# A nanobody against a thioredoxin-dependent peroxiredoxin

The binder covers a patch of this peroxide-reducing enzyme where a helix meets neighbouring loops. The helix offers hydrophobic side chains and an arginine, while the loops present aromatic rings, charged groups and backbone hydrogen-bonding partners.

Target sequence: MGKNELNEGDKAPLFKLDSYNTGTIDLTEFRGQKIVLIFSRYFGCPICLLDLSTLMKRKIEIEDKGAKILYITQSGEKVAKEYIQKENIDFPVIPSSKDELYKEYGLGLMTAGAFTKVRSKLKEAMKLGIEHGEFEGWEKQGPGQFVVDEQGRIIHALKGWLDIDSLLTVL

Starting nanobody sequence: EVQLVESGGGLVQTGDSLRLSCAASGSDGGFFQMAWFRQAPGKQRELVARVYPFDVTKYADFAKVRFTISRDTAKQTVYLQMSSLRPEDTAVYYCAVPEDGREYWGQGTQVTVSS

Co-folded model of the target and the binder:
Amino acid sequence: MGKNELNEGDKAPLFKLDSYNTGTIDLTEFRGQKIVLIFSRYFGCPICLLDLSTLMKRKIEIEDKGAKILYITQSGEKVAKEYIQKENIDFPVIPSSKDELYKEYGLGLMTAGAFTKVRSKLKEAMKLGIEHGEFEGWEKQGPGQFVVDEQGRIIHALKGWLDIDSLLTVL
Amino acid sequence: EVQLVESGGGLVQTGDSLRLSCAASGSDGGFFQMAWFRQAPGKQRELVARVYPFDVTKYADFAKVRFTISRDTAKQTVYLQMSSLRPEDTAVYYCAVPEDGREYWGQGTQVTVSS
Repeated sequence: MGKNELNEGDKAPLFKLDSYNTGTIDLTEFRGQKIVLIFSRYFGCPICLLDLSTLMKRKIEIEDKGAKILYITQSGEKVAKEYIQKENIDFPVIPSSKDELYKEYGLGLMTAGAFTKVRSKLKEAMKLGIEHGEFEGWEKQGPGQFVVDEQGRIIHALKGWLDIDSLLTVL
Repeated sequence: EVQLVESGGGLVQTGDSLRLSCAASGSDGGFFQMAWFRQAPGKQRELVARVYPFDVTKYADFAKVRFTISRDTAKQTVYLQMSSLRPEDTAVYYCAVPEDGREYWGQGTQVTVSS
């Protein structure tokens, strides 16, 4: 229930968490650096996997603008490490223990309508042979994306599926 | 407040067909996915099939040919059509839905396939 509205100009909720692949991530240590925060649902979600594929293909567009990518997931260590290795993910993959980070960033549960805008993404995922895996954490947990500026303030917030073009507008 | 009511089980003979139903309630906005599991005597509970948004389906290997999962989204009801039943299909069949970070289970419906 905490802070449900996180707006542009607000200070980004701070955290210090162990990632699955790049050690401890402390958001306070990113002063002077723009940060792109990507909140996914879980690796078993085909739309999340398609979005991850898009992110991997387009991450250089983000990084060339001087931003770092942090990727948050509800998935546990076993599943996450399999995907990190398989997909050669080099940005930090950070667990959200008991979904607290999602709540701090104002990301709630989806309704069925959340899938309406991504029907074509689901069709694409199925054509690529991506099968639905097991849910992890809150099955209805909604995804989101944020950009945190060099002073630690939110300058972009989107509650929904990955939209890299919108991220680039503020980078 | 999640409630799952299975029905349609019974005693049938090898080769028969049977349709299971499960009415689900207790989630605002409905359930994104719904599943059937089964548990035979002395065995662990195992997935039979799951249905996802836009009626994407996933089946266990033993079910791919003979069983069909479907749902009526308006009624929040999931079905399992079972064909060419065999004695090894004898089990308690459970409806399942995810809610509140976990899987909820019905009480189960017994399917018994005689030789």

All structures and binding changes here come from computer predictions, with no laboratory measurement. Residues are numbered sequentially along each chain, not by an antibody scheme. Substitutions are always in the binder, and each mutant is compared with the parent, the best design up to that point.

## F32L/E103G

Q: Phe32 in CDR1 packs against target Met110, Thr111, Ala112, Phe115, Glu139 and Lys140, and Glu103 in CDR3 against Phe135. What does F32L/E103G do?

A: It scores far below the parent, with no reliable binding pose. Both substitutions remove side-chain bulk, so lost packing at either site could be responsible.

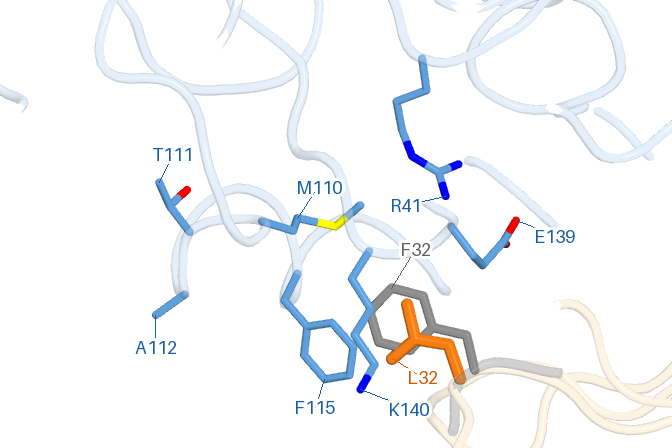
F32L near target Met110, Phe115 and Lys140, with the old side chain gray, the new one orange and target residues blue. Here and below, any dashes link polar atoms that lie close in one sampled model; a bond that most other predictions lack is treated as absent in the text.

## Y52P/D100E

Q: Tyr52 in CDR2 rests on target His132, while Asp100 in CDR3 grazes Trp138. How does Y52P/D100E fare?

A: It is predicted to impair binding severely, and its placement is uncertain. D100E keeps its charge, so the likelier cause is proline, which removes the aromatic ring and constrains the backbone.

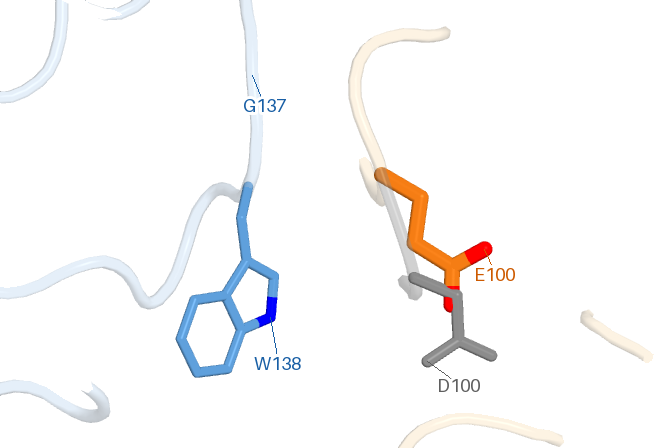
D100E beside target Gly137 and Trp138.

## D28T/Y52L

Q: Asp28 in CDR1 only brushes target Lys140, and Tyr52 packs on His132. What follows from D28T/Y52L?

A: The pair is expected to hurt badly, and no convincing complex emerges. Leucine may be a poor replacement for a flat ring against histidine, though losing the acid near Lys140 could also matter.

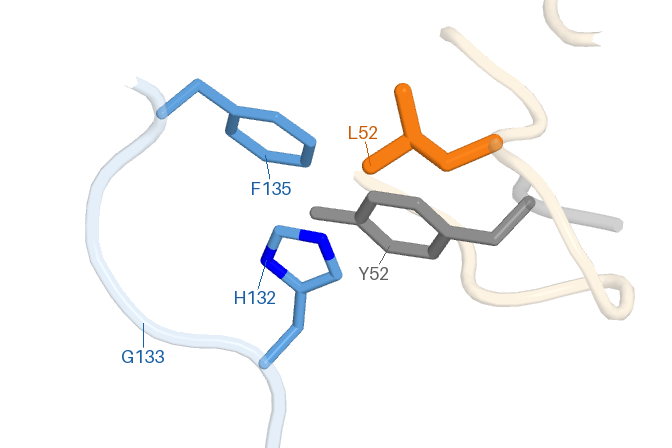
Y52L with target His132, Gly133 and Phe135.

## K58A/R102P

Q: Lys58 in CDR2 hydrogen-bonds to the backbone of target His132, and Arg102 in CDR3 lightly touches Phe135. What about K58A/R102P?

A: This mutant scores far below the parent and cannot be placed with confidence. Alanine's side chain cannot make that hydrogen bond, and proline may distort CDR3.

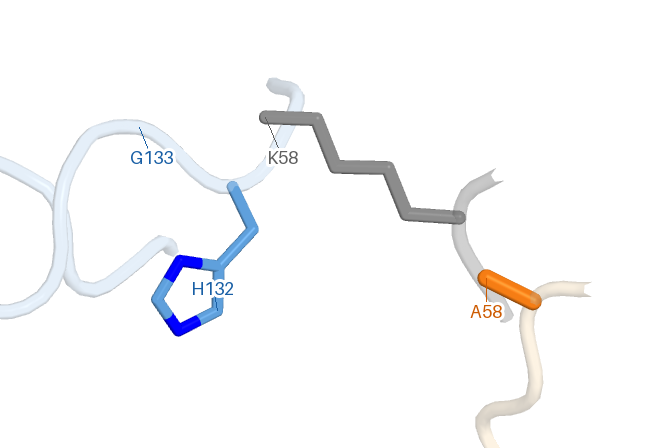
K58A near target His132 and Gly133.

## P53L/D100N

Q: Pro53 in CDR2 packs on target Phe115, and Asp100 sits at the edge of Trp138. How does P53L/D100N compare?

A: It is predicted to improve binding and becomes the parent. Leu53 still packs on Phe115, Asn100 still grazes Trp138, and binder Gly29 gains a backbone-to-backbone hydrogen bond with target Ala112. Leucine may fit the hydrophobic helix better, or removing a negative charge near target Glu139 may help.

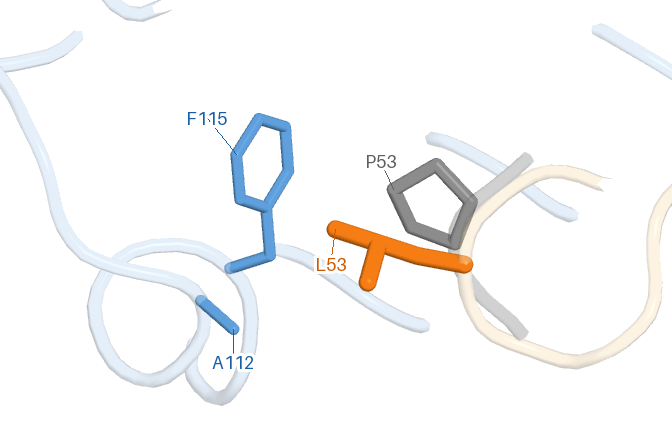
P53L beside target Ala112 and Phe115.

## L53V/F54G

Q: Leu53 lies against target Phe115, and its neighbour Phe54 against Phe115, Arg119 and Leu122. What does L53V/F54G do?

A: It scores below the parent, and the pose shifts. Val53 touches Phe115 and Val118, while the Gly54 backbone hydrogen-bonds to Arg119. Binder Gln33 gains contacts with target His132 and Phe135, and Tyr52 with Leu122, but CDR1 loses its contacts with Thr111 and Ala112. These gains apparently cannot make up for the lost packing.

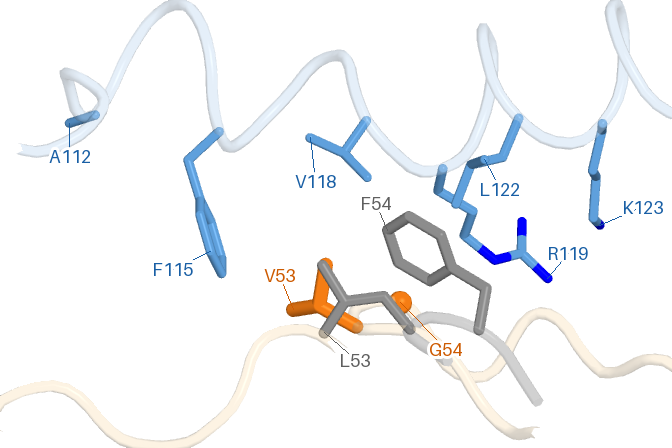
L53V and F54G along target Phe115, Val118, Arg119 and Leu122.

## P98K/E103V

Q: In CDR3, Pro98 packs on target Phe135 and Glu139, while Glu103 only skims Phe135 in this parent. What comes of P98K/E103V?

A: It is expected to hurt greatly, leaving no trustworthy pose. Although lysine could in principle pair with Glu139, proline's compact, rigid ring may suit this spot better. Valine's share of the loss is unknown.

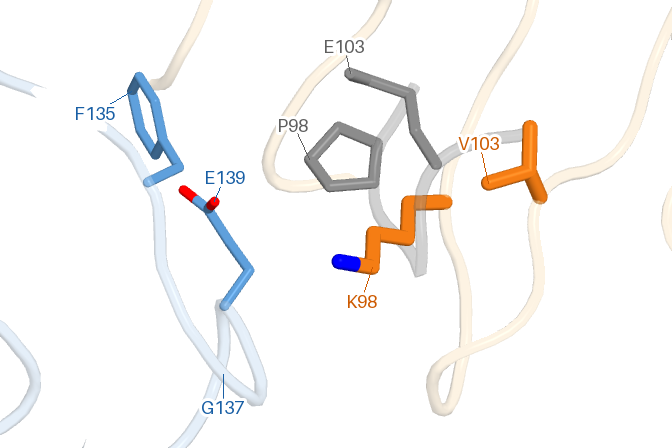
P98K and E103V near target Phe135, Gly137 and Glu139.

## D28E/E99V/G101S

Q: The Asp28 backbone hydrogen-bonds to target Lys140, Glu99 in CDR3 forms a salt bridge with that lysine, and Gly101 brushes Gly137 and Trp138. How does D28E/E99V/G101S fare?

A: It scores above the parent and takes its place. Glu28 keeps the backbone bond, Val99 has no steady target contact, and Ser101 packs on Gly137. The salt bridge is dispensable in this combination, perhaps because exposed ion pairs often contribute little. Serine's closer fit may help, but its effect is not isolated.

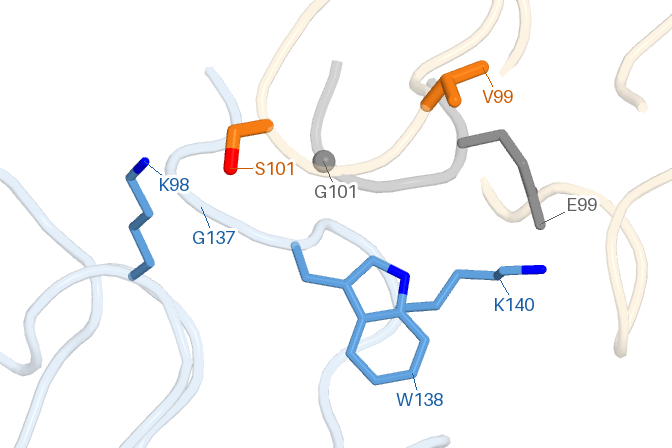
E99V and G101S with target Gly137, Trp138 and Lys140.

## F32L/Y52L/F54L

Q: Phe32 now packs on target Met110, Phe115, Glu139 and Lys140, Tyr52 on His132, and Phe54 on Val118, Arg119 and Leu122. What happens with F32L/Y52L/F54L?

A: The mutant is predicted to impair binding sharply, and no dependable pose is found. Leucine keeps these positions hydrophobic, which suggests that ring size or shape matters at one or more of them.

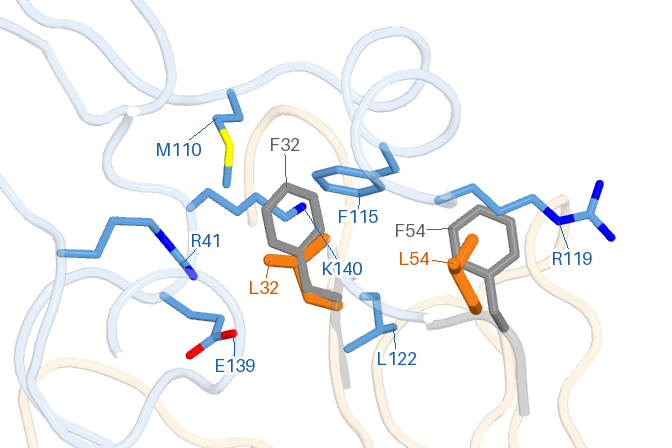
F32L and F54L among target Met110, Phe115, Arg119, Leu122 and Lys140.

## G29N/F54G

Q: Gly29 in CDR1 grazes target Lys140, and Phe54 covers Val118, Arg119 and Leu122. What does G29N/F54G do?

A: It scores well below the parent, with its position unresolved. Glycine again takes a ring off the helix, and asparagine may strain a CDR1 turn suited to glycine.

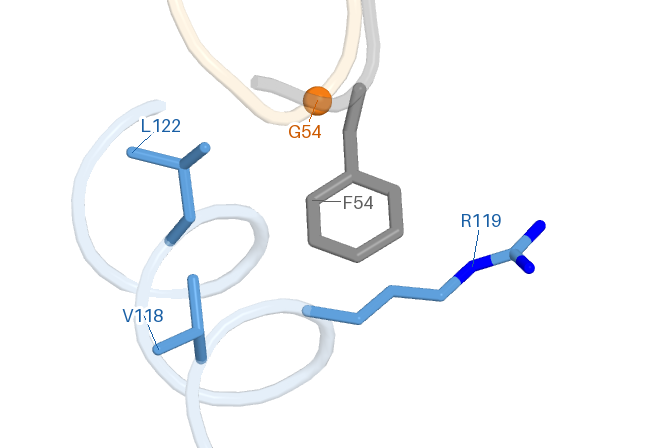
F54G laid onto the parent's pose, with target Val118, Arg119 and Leu122.

## Y52E/R102G

Q: Tyr52 leans on target His132, and Arg102 makes slight contact with Phe135. How does Y52E/R102G compare?

A: It is expected to hurt considerably, and the modelled pose is unreliable. Besides losing a ring, the binder becomes more negative, which may be unwelcome near target Glu134 and Glu139.

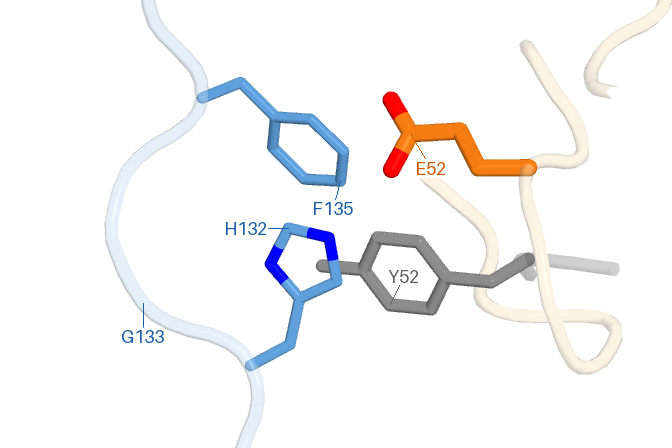
Y52E beside target His132, Gly133 and Phe135.

## L53M/E103M

Q: Leu53 packs on target Phe115, and Glu103 on Phe135. What follows from L53M/E103M?

A: The pair scores far below the parent and yields no credible pose. Methionine can pack well on aromatic rings, so the contacts do not readily explain a loss this large.

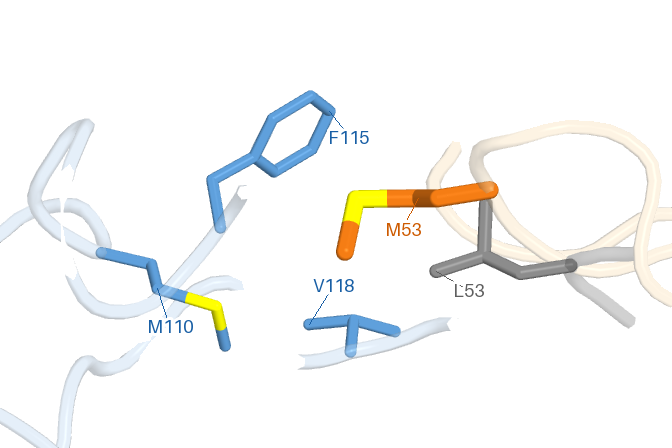
L53M near target Met110, Phe115 and Val118.

## G29L/G30A/R50L

Q: Gly29 brushes target Lys140, the Gly30 backbone hydrogen-bonds to it, and Arg50 in CDR2 forms a salt bridge with Glu134. What about G29L/G30A/R50L?

A: It is predicted to impair binding greatly, with no clear docking position. Leucine cannot form the salt bridge, and replacing both glycines may prevent CDR1 from curving around Lys140.

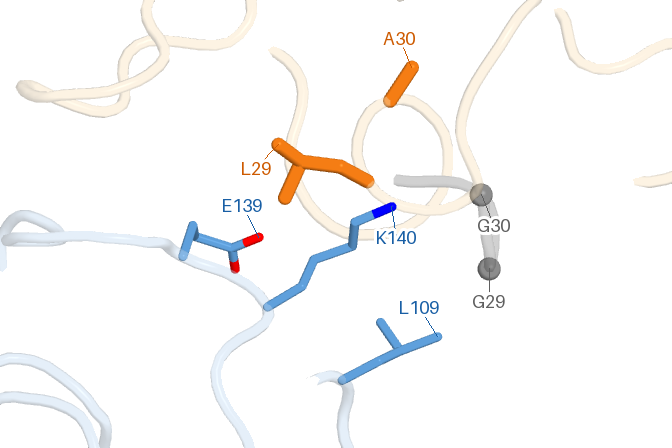
G29L and G30A laid onto the parent's pose, near target Leu109, Glu139 and Lys140.

## F32N/Y52H/S101L

Q: Phe32 sits among target Met110, Phe115, Glu139 and Lys140, Tyr52 meets His132, and Ser101 meets Gly137. How does F32N/Y52H/S101L fare?

A: It is expected to hurt severely, and the complex is uncertain. Asparagine is probably too small and polar for its site, histidine offers a smaller ring, and leucine may crowd the target loop.

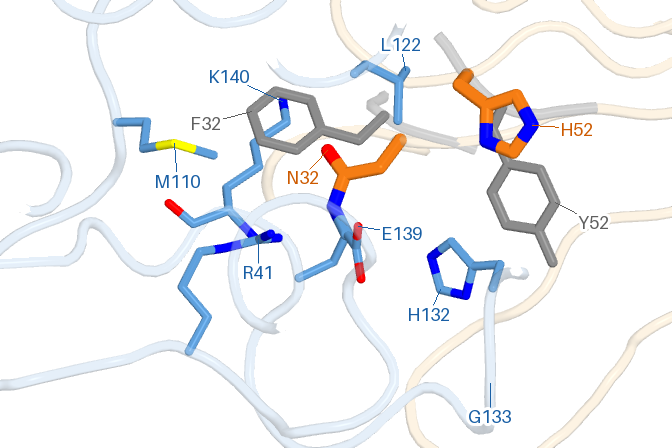
F32N and Y52H with target Met110, His132, Glu139 and Lys140.

## G29K/Y52F/K58L

Q: Gly29 lightly touches target Lys140, Tyr52 packs on His132, and Lys58 hydrogen-bonds to the His132 backbone. What does G29K/Y52F/K58L do?

A: It scores far below the parent and lacks a reliable pose. Phenylalanine preserves the ring, so suspicion falls more on the lost Lys58 bond or the new positive charge beside Lys140, though tyrosine's hydroxyl could matter too.

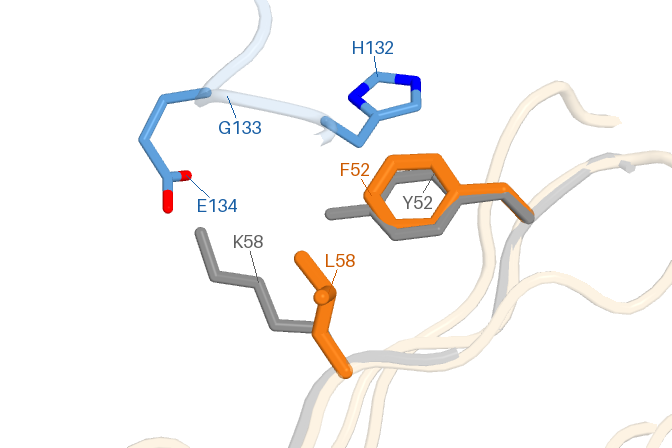
Y52F and K58L laid onto the parent's pose, beside target His132, Gly133 and Glu134.

## F32D/S101L/E103M

Q: Phe32 contacts target Met110, Phe115, Glu139 and Lys140, while Ser101 packs on Gly137 and Glu103 on Phe135. What comes of F32D/S101L/E103M?

A: The mutant is predicted to impair binding heavily and cannot be placed reliably. Aspartate puts a charge into a partly hydrophobic site next to Glu139, a plausible cause. The other substitutions have also each appeared in a poor mutant.

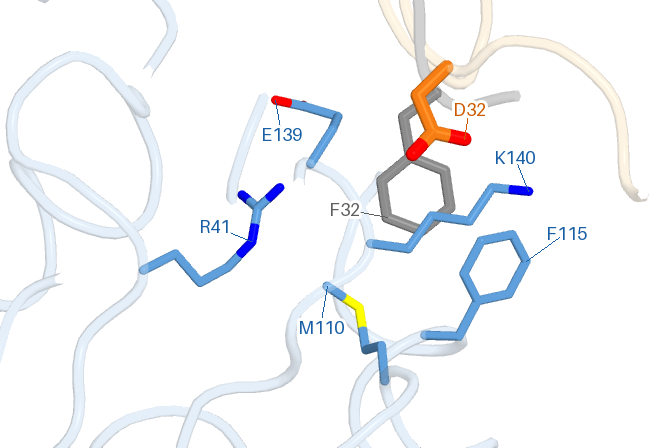
F32D among target Arg41, Met110, Phe115, Glu139 and Lys140.

## S27R/F54G

Q: Ser27 in CDR1 hydrogen-bonds to target Lys140, and Phe54 rests on Val118, Arg119 and Leu122. How does S27R/F54G compare?

A: It is expected to hurt badly, with no convincing pose. Arginine may repel Lys140, and this is another mutant with glycine at position 54 that falls short, which points to a need for packing on the helix.

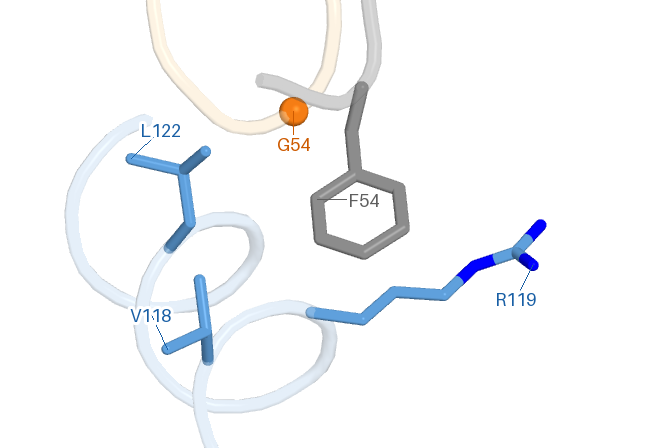
F54G laid onto the parent's pose, facing target Val118, Arg119 and Leu122.

## S27Y/F32W

Q: Ser27 hydrogen-bonds to target Lys140, and Phe32 packs on Met110, Phe115, Glu139 and Lys140. What happens with S27Y/F32W?

A: It scores above the parent and replaces it. Tyr27 loses the hydrogen bond and only grazes Trp138 and Lys140, while Trp32 keeps the same packing partners. Binder Gly29 gains a backbone hydrogen bond to Lys140, and Ser101 bonds to the Trp138 backbone, although Glu103 comes close to the like-charged target Glu134. The larger ring may fill its site better, but tyrosine could also contribute.

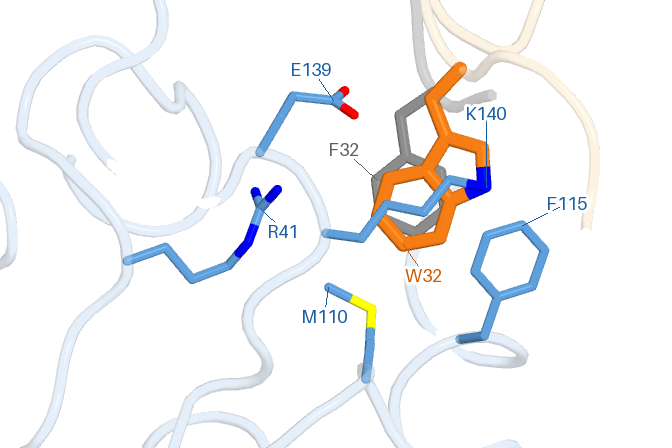
F32W among target Arg41, Met110, Phe115, Glu139 and Lys140.

## What this target wants from a binder

The best design carries S27Y/D28E/F32W/P53L/E99V/D100N/G101S. It scores far above the starting nanobody, and its predicted interface is confident.

Final sequence: EVQLVESGGGLVQTGDSLRLSCAASGYEGGFWQMAWFRQAPGKQRELVARVYLFDVTKYADFAKVRFTISRDTAKQTVYLQMSSLRPEDTAVYYCAVPVNSREYWGQGTQVTVSS

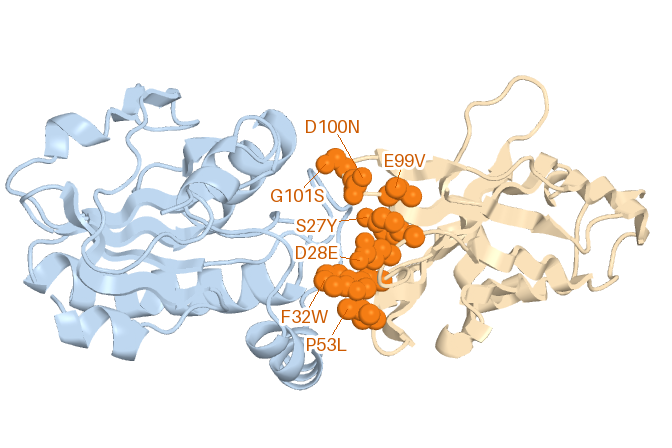
The whole final complex, with the target pale blue, the binder pale orange and side chains that differ from the start as orange spheres.

Every mutant combines substitutions, so preferences at single positions are inferences. In CDR1, the predictions favor a large aromatic residue at position 32, against target Met110, Phe115, Glu139 and Lys140. They also favor keeping Gly29 and Gly30, whose backbones join that of Glu28 in hydrogen-bonding to Lys140. Binder Gln33, never varied, bonds to Glu139.

In CDR2, the favored design covers the target helix with hydrophobic side chains: Leu53 on Phe115, Phe54 on Val118 and Arg119, and the untested Val56 on Leu122 and Met126. It retains Tyr52 against target His132, Lys58 bonded to that residue's backbone, and Arg50 paired with Glu134.

In CDR3, the predictions favor compact Pro98 against target Phe135 and Glu139, and a small polar residue at 101 beside Gly137 and Trp138. Asn100 adds a backbone bond to Glu139. Glu103 on Phe135 seems worth keeping despite the nearby negative charge, since every mutant replacing it scores far below its parent.

The predictions argue against smaller or polar side chains at binder position 32, removing the rings at 52 and 54, hydrophobic replacements for Arg50 or Lys58, and new positive charges beside target Lys140.